Our target is the ATP synthase F1 complex delta/epsilon subunit N-terminal domain-containing protein from the unclassified Microgenomates group.

Here is the target sequence: MIDSKPLSVTILNSESLVATQMATSVTSYNHLGIFDILPRHENFISIIQKQIIIHGVDGKDTAYDINKGVLKVSDDKVDIYLETVTKTATY

And here is our starting minibinder, 74 residues long: SKKEKALRILFIYLLFMLVEEMEKVGIHLNDKQIDEFFKELSEIVEKNINTDNKEKIVEKVKELFEKMKKKAEQ

The predicted pose of the binder on its target:
């Protein structure tokens, strides 16, 4: 079995747990531009901006418009810490 | 709870400050160093959430930054 395992995504801000879900991948932006986090990604930390798109295991994308955040990847877990709360539509 | 919110506020504030400074200086942490950084920052926040002494928190955060900087330079 060599198929991808899902990512566990958690988004927090100072007020609440914004989201927790399983995803096939996560897309966001940093100072170098757009990037994707896939399962088995090496550990990674970055300041992120503009938008987070969670590509759900159910095939649905959930987008969050953000100003600034910190994204951490470790062991197929994506933890995102937001400076401010922003929410947008699921596609 | 009120305590959980205070922990998140302090943690996120310190996290942004430290990661922004690491990017400014050009520090690049490896896999183990990233995990260590988050663990140690969490410990600083938890142990100092109730302190009136802001200077102590600043001192601990500076020590963590310098520790991670030295490890990244190895």
């Amino acid at each position: 079995m060599i198929d991808s395992k899902p990512l566990s995504v958690t988004i927090l801000n100072s007020e609440s747990l914004v989201a927790t879900q399983m995803a096939t991948s996560v897309t966001s932006y940093n100072h170098l531009g757009i990037f994707d986090i896939l399962p088995r990604h090496e550990n990674f930390i970055s300041i992120i901006q503009k938008q987070i798109i969670i590509h759900g295991v159910d095939g649905k994308d959930t987008a969050y418009d953000i100003n600034k955040g910190v994204l951490k990847v470790s062991d197929d877990k994506v933890d995102i810490y937001l400076e401010t709360v922003t929410k947008t539509a699921t596609y | 709870s009120k305590k959980e919110k205070a922990l998140r506020i302090l943690f996120i504030y310190l996290l942004f400050m430290l990661v922004e400074e690491m990017e400014k200086v050009g520090i690049h942490l490896n896999d183990k160093q990233i995990d260590e950084f988050f663990k140690e920052l969490s410990e600083i926040v938890e142990k100092n959430i109730n302190t009136d002494n802001k200077e102590k928190i600043v001192e601990k955060v500076k020590e963590l930054f310098e520790k991670m900087k030295k490890k990244a330079e190895q």

Every structure and every change in binding we discuss is a computational prediction, not a laboratory measurement.

## Position 31

Once D31E is introduced, the predicted interaction between binder and target is essentially unchanged. In the binder's second helix, D31 touches the target's N43, hydrogen-bonds to it through the backbone, and sits near the like-charged target E42. The longer glutamate still touches N43 but loses the hydrogen bond, and now lies near the target's D75. We seem to have traded one acidic neighbor for another. The starting design remains our baseline, the best design so far.

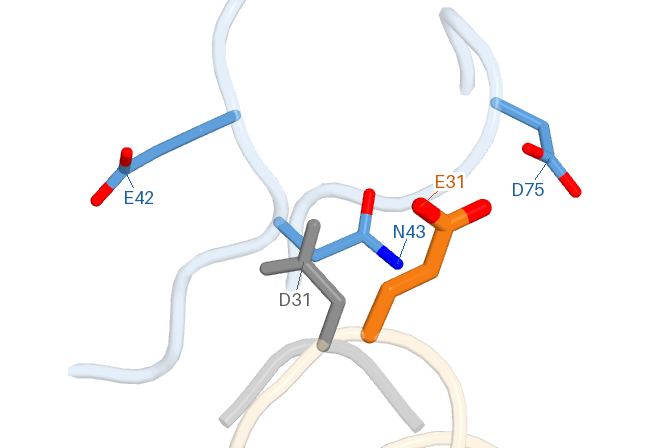
D31E is shown with the old side chain in gray, the new one in orange, and target residues E42, N43 and D75 in blue. These views use one predicted model apiece and draw its polar contacts as dashes; a bond that most other predictions lack is treated as absent in the text.

## Positions 16 and 35

Against the target, the F16D/D35S variant is predicted to perform far worse than the baseline. F16, in the binder's first helix, spreads across the target's K68, G69, V70, Y81, L82 and E83, while binder D35 hydrogen-bonds to target N43 and S74. The variant cannot be placed reliably, so we have no new contacts to read. Burying a charge where an aromatic ring sat is probably costly, but we cannot separate the two substitutions. We keep neither.

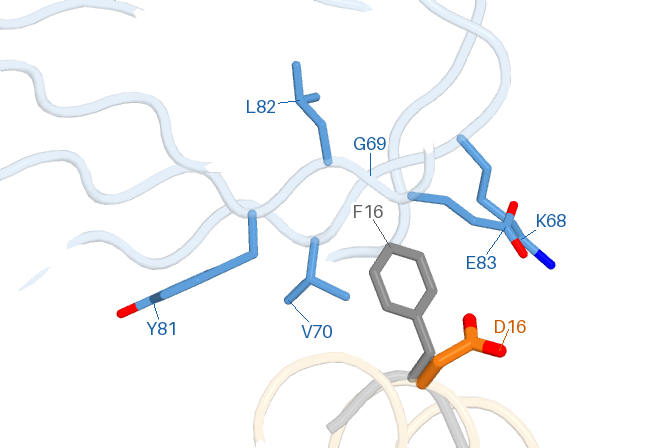
F16D, with the variant laid onto the earlier design's pose, appears beside target K68, G69, V70, Y81, L82 and E83.

## Positions 20 and 38

Following E20Y/F38N, the binder is expected to hold the target far less tightly. In the baseline, binder E20 forms a salt bridge with target K68, and binder F38 rests against target I45, K72 and Y81. Again, no trustworthy arrangement of the complex emerges. Tyrosine cannot supply the negative charge, and asparagine offers little hydrophobic surface, so either could be responsible. The baseline stands.

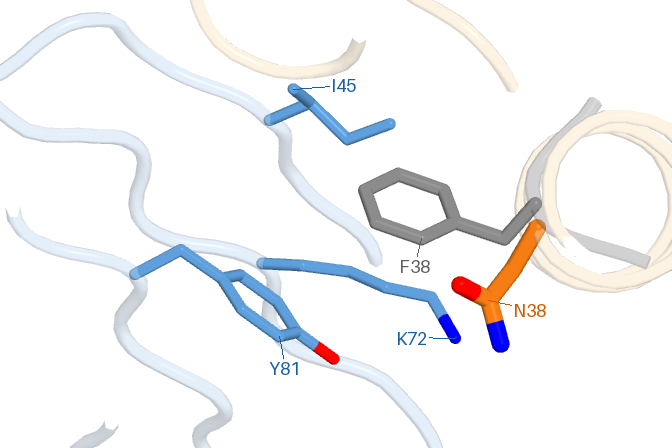
F38N is shown with target I45, K72 and Y81.

## Positions 35 and 38

With D35E/F38M, the modelled interaction strengthens. Both positions lie in the binder's second helix. D35 gives up its hydrogen bonds to target N43 and S74, and the longer E35 reaches a salt bridge with target K72. M38 keeps the phenylalanine's contacts with target K72 and Y81, though not with I45.

The first helix adjusts too. Binder V19 now touches target S46, and binder E23 hydrogen-bonds to it, while binder I12 loses contact with target Y81. The new charge pair could be helping, and so could the flexible methionine; we cannot credit either alone. Both go into the new baseline.

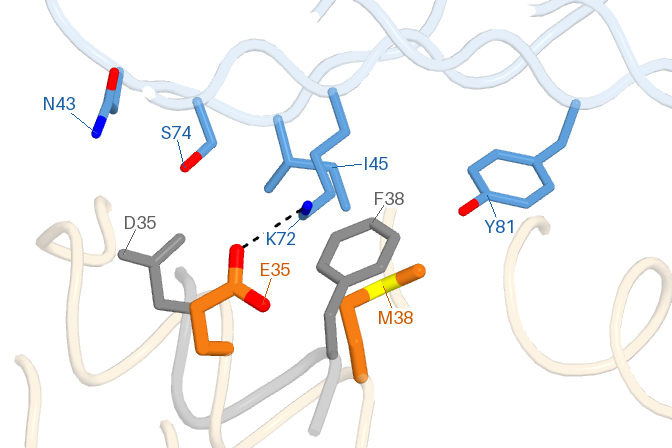
D35E/F38M is shown among target N43, I45, K72, S74 and Y81.

## Position 23

The E23M variant fares worse than the baseline in the prediction. E23, in the binder's first helix, lies against target S46 and I47, hydrogen-bonding to S46 and to the backbone of I47. Methionine still touches both residues, but those hydrogen bonds disappear. That suggests this part of the target strand wants a polar partner, and surface contact alone is not enough. We keep E23.

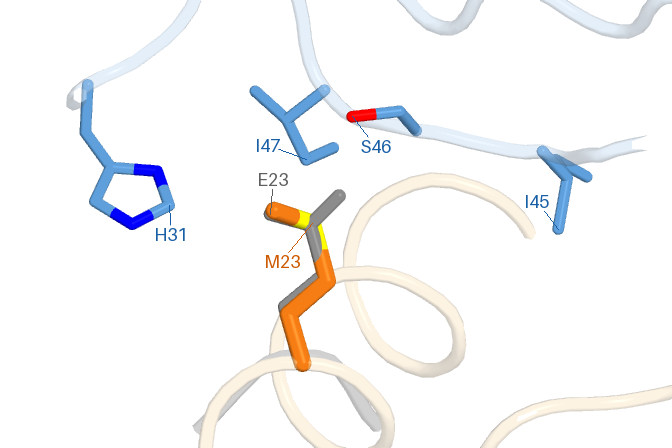
E23M is shown near target H31, I45, S46 and I47.

## Position 16

After F16I, we expect the binder to grip the target far more tightly. In this baseline, the binder's phenylalanine touches target K68, G69, V70, Y81 and L82. Isoleucine retains K68, G69 and V70, leaves Y81 and L82, and picks up E83. Further along the helix, binder R8 and I12 gain contact with target L12, and binder I9 with target S14, although binder D31 loses its hydrogen bond to target N43.

My reading is that a smaller side chain, still hydrophobic, lets the whole helix settle more comfortably. F16I joins D35E/F38M in the baseline.

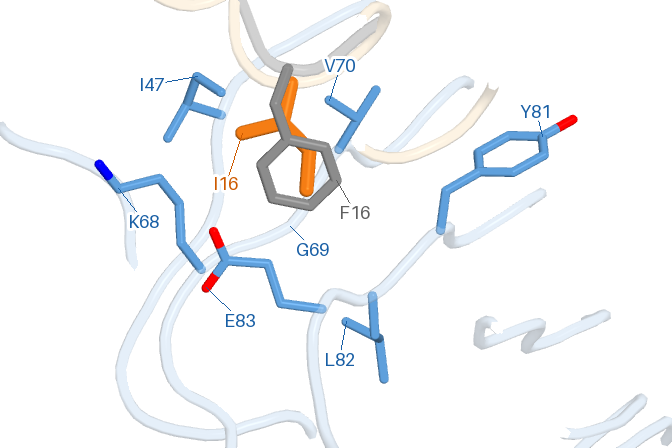
F16I is shown with target I47, K68, G69, V70, Y81, L82 and E83.

## Position 65

Once F65Y is introduced, the computed interaction stays much as it was. This position belongs to the binder's third helix, and neither ring makes lasting contact with the target. The added hydroxyl apparently has nothing to offer the interface, and we leave the baseline alone.

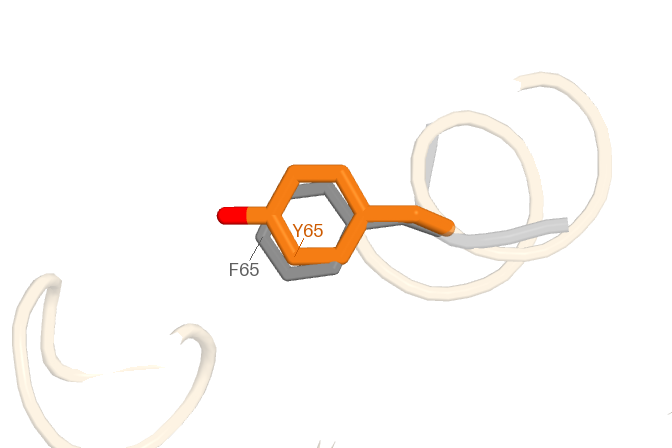
F65Y is shown with no target residue near enough to draw.

## Position 21

Against the target, E21K is predicted to perform on par with the baseline. We are in the binder's first helix, right next to E20, yet neither glutamate nor lysine here engages the target steadily. Binder F37 loses its contact with target I45, at no apparent cost. Even a charge reversal seems tolerable at this position, but we do not carry it forward.

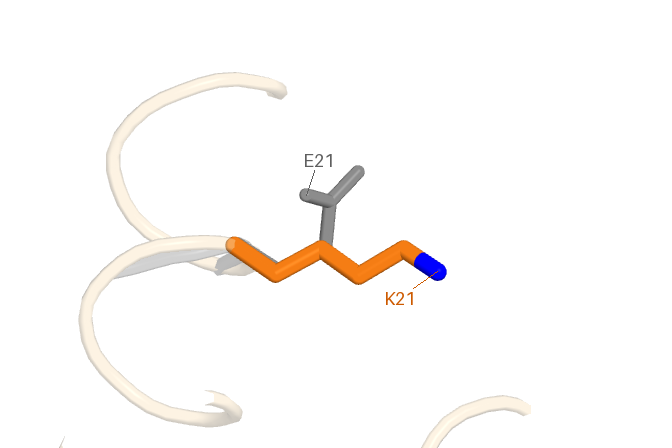
E21K is shown without target residues, since none lies close by.

## Positions 25 and 68

Following V25A/M68I, the binder is expected to bind less tightly. These binder positions sit in the first and third helices, and neither has a stable target contact before or after, so the contacts do not explain the result. Perhaps the binder's own packing is disturbed, though we cannot say by which substitution. Both are dropped.

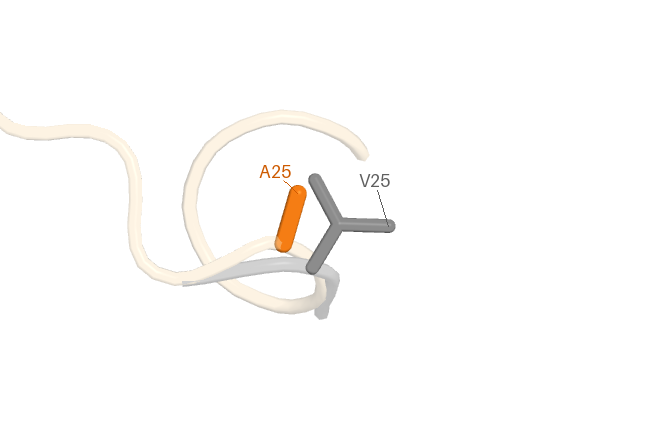
V25A is shown with no target residue within drawing distance.

## Position 12

With I12W, the predicted interaction weakens sharply. The binder's I12, in the first helix, nestles against target L12, N13 and Y81. Tryptophan keeps these, adds target S14, and hydrogen-bonds to the backbone of target L82.

That sounds attractive, but look at the neighbors. Binder R8 loses target L12 and its hydrogen bond to the backbone of target E15, and binder I9 loses target S14. The large ring probably makes its contacts by displacing the rest of the helix. We keep isoleucine.

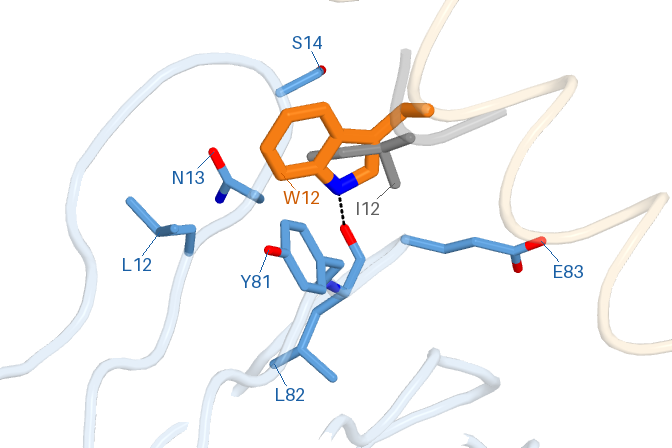
I12W is shown among target L12, N13, S14, Y81, L82 and E83.

## Position 20

The E20D variant comes out about level with the baseline in the prediction. Binder E20 lies against target I47 and K68 and forms a salt bridge with that lysine. The shorter aspartate gives up the close packing against K68 but keeps the salt bridge and the I47 contact. So the charge appears to matter more than the length. With nothing gained, E20 stays.

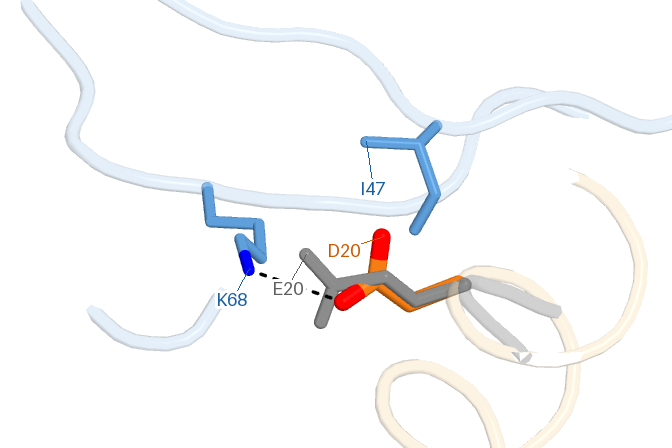
E20D is shown beside target I47 and K68.

## Positions 8 and 23

After R8N/E23R, we expect looser binding. Binder R8 touches target L12 and hydrogen-bonds to the backbone of target S14 and E15; asparagine touches L12 and S14 but makes neither bond. At the other end of the helix, arginine abandons E23's hydrogen bonds with target S46 and I47 and leans on target H31 instead. The salt bridge from binder K5 to target E15 also goes. Polar anchors are lost at both ends, and either loss could account for the decline. We keep neither substitution.

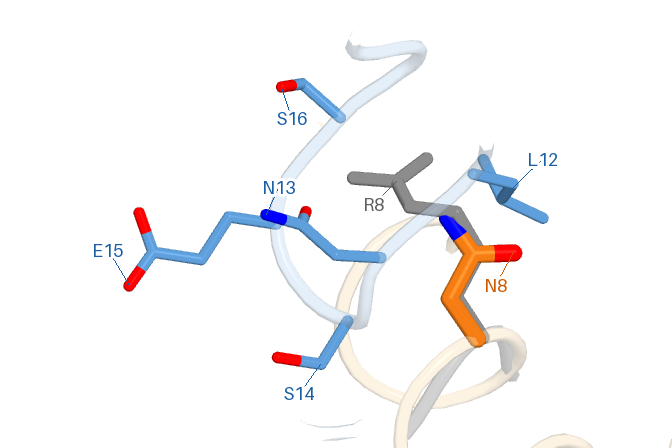
R8N is shown with target L12, N13, S14, E15 and S16.

## Position 34

Once I34Y is introduced, the modelled interaction becomes much weaker. In the binder's second helix, I34 fits against target F44, I45 and K72. Tyrosine keeps I45 and K72 but loses F44. Meanwhile binder V19, F37 and M38 lose contact with target S46, I45 and K72, respectively. The ring is probably too bulky for this spot and loosens the packing around it. I34 stays.

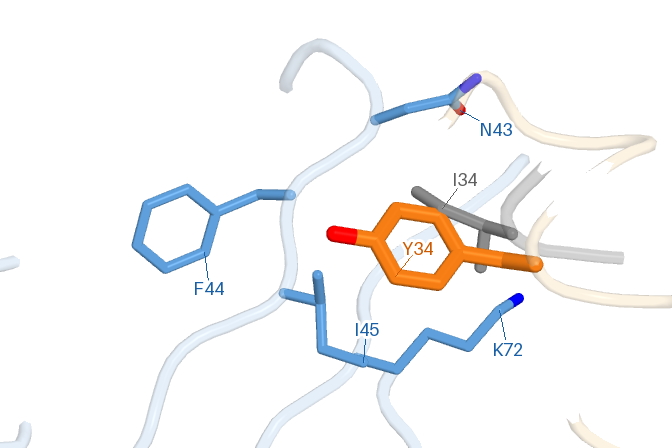
I34Y is shown with target N43, F44, I45 and K72.

## Position 23 with asparagine

Against the target, E23N is predicted to do worse than the baseline. Where the binder's glutamate hydrogen-bonds to target S46 and the I47 backbone, asparagine only grazes I47. Being polar, then, does not seem sufficient. Methionine, arginine and asparagine all lose these bonds, which suggests the site needs glutamate's combination of reach and hydrogen-bond acceptors. We retain it.

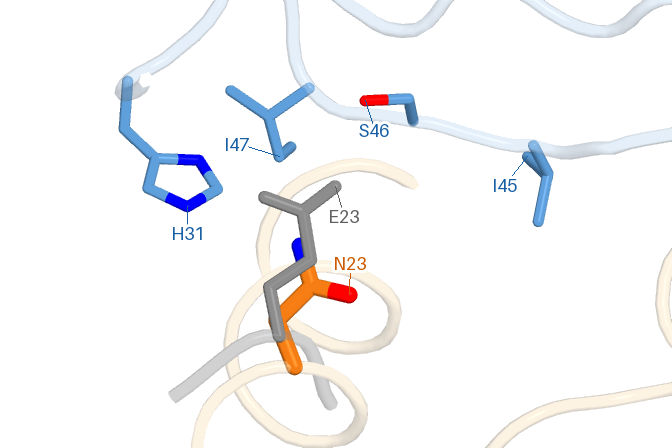
E23N is shown near target H31, I45, S46 and I47.

## Position 12 with tyrosine

Following I12Y, the binder is expected to hold the target far less tightly. Tyrosine keeps the isoleucine's contacts with target L12, N13 and Y81 and adds S14. But binder R8 again loses target L12 and its bond to the E15 backbone, and binder F11 comes away from target Y81. Two different aromatic residues now tell a similar story, so crowding is the likely problem. The baseline keeps I12.

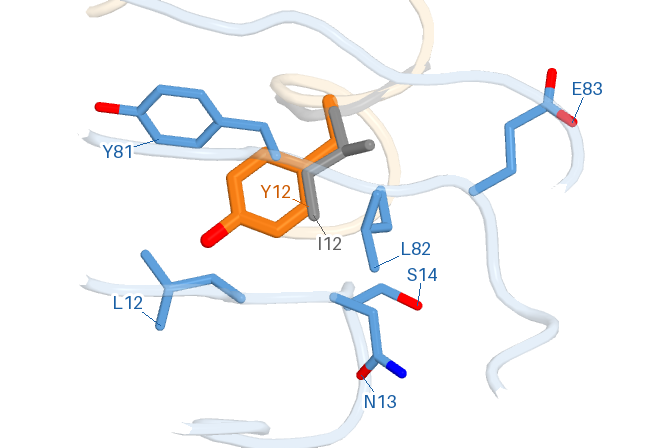
I12Y is shown among target L12, N13, S14, Y81, L82 and E83.

## Position 9

With I9Q, the predicted interaction hardly changes. Binder I9, early in the first helix, touches target S14, and glutamine does the same. This contact with a polar loop residue apparently does not require a hydrophobic side chain. The baseline is unchanged.

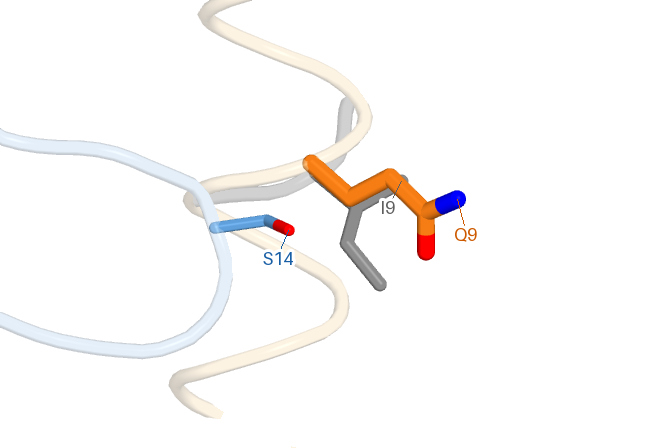
I9Q is shown beside target S14.

## Position 15

The L15F variant is computed to perform far worse than the baseline. Both leucine and phenylalanine at this first-helix position touch target V70 and Y81, so the differences lie elsewhere. Binder F11 loses target Y81, binder V19 loses target S46, and binder E23 loses its hydrogen bond to S46. Binder D31 gains a salt bridge with target K72 and a hydrogen bond to target S74, evidently without compensating. The larger ring probably shifts how the helices sit, and we keep leucine.

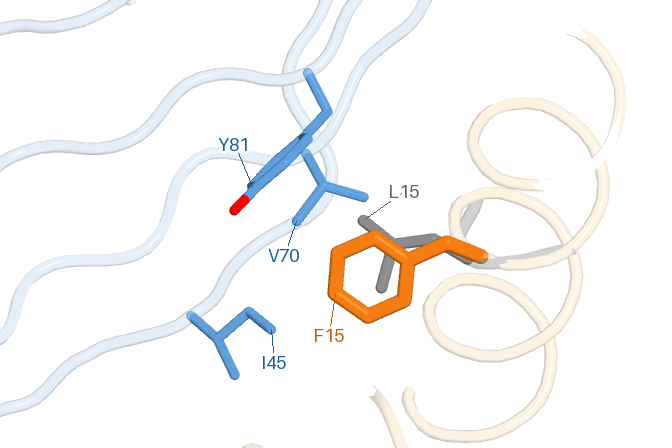
L15F is shown with target I45, V70 and Y81.

## What this target wants

Our best design carries F16I/D35E/F38M and is predicted to bind far better than the starting design, with a confidently modelled interface.

Here is its sequence: SKKEKALRILFIYLLIMLVEEMEKVGIHLNDKQIEEFMKELSEIVEKNINTDNKEKIVEKVKELFEKMKKKAEQ

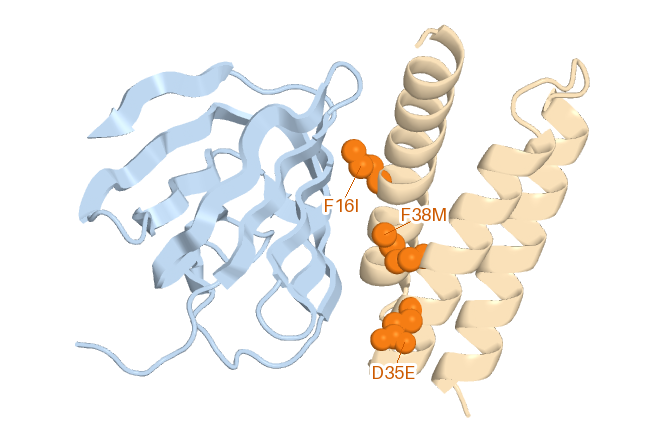
The final complex shows the target in pale blue, the binder in pale orange, and the side chains that differ from the start as orange spheres.

So what do the predictions favor? At the center, they favor medium-sized aliphatic side chains. Binder I12, L15 and I16 cover the target surface around L12, V70 and Y81, while binder I34 meets target F44, I45 and K72. Binder F11, V19, F37 and M38 complete the packing. Methionine at 38 is favored together with glutamate at 35, although the latter's salt bridge is not among the final design's steady contacts.

Around that center, they favor well-placed polar groups. The clearest case is binder E23, bonding to target S46 and the I47 backbone. Either acid works at binder position 20, opposite target K68. Binder K5 and R8 engage the target's S14–E15 loop, though neither is tested alone. Binder positions 9, 21, 31 and 65 tolerate the substitutions we have seen.

Above all, the predictions argue against aromatic bulk at binder positions 12, 15, 16 and 34, and against giving up the glutamate at 23. On this target, a side chain that makes extra contacts can still lower predicted affinity, apparently because it costs its neighbors theirs.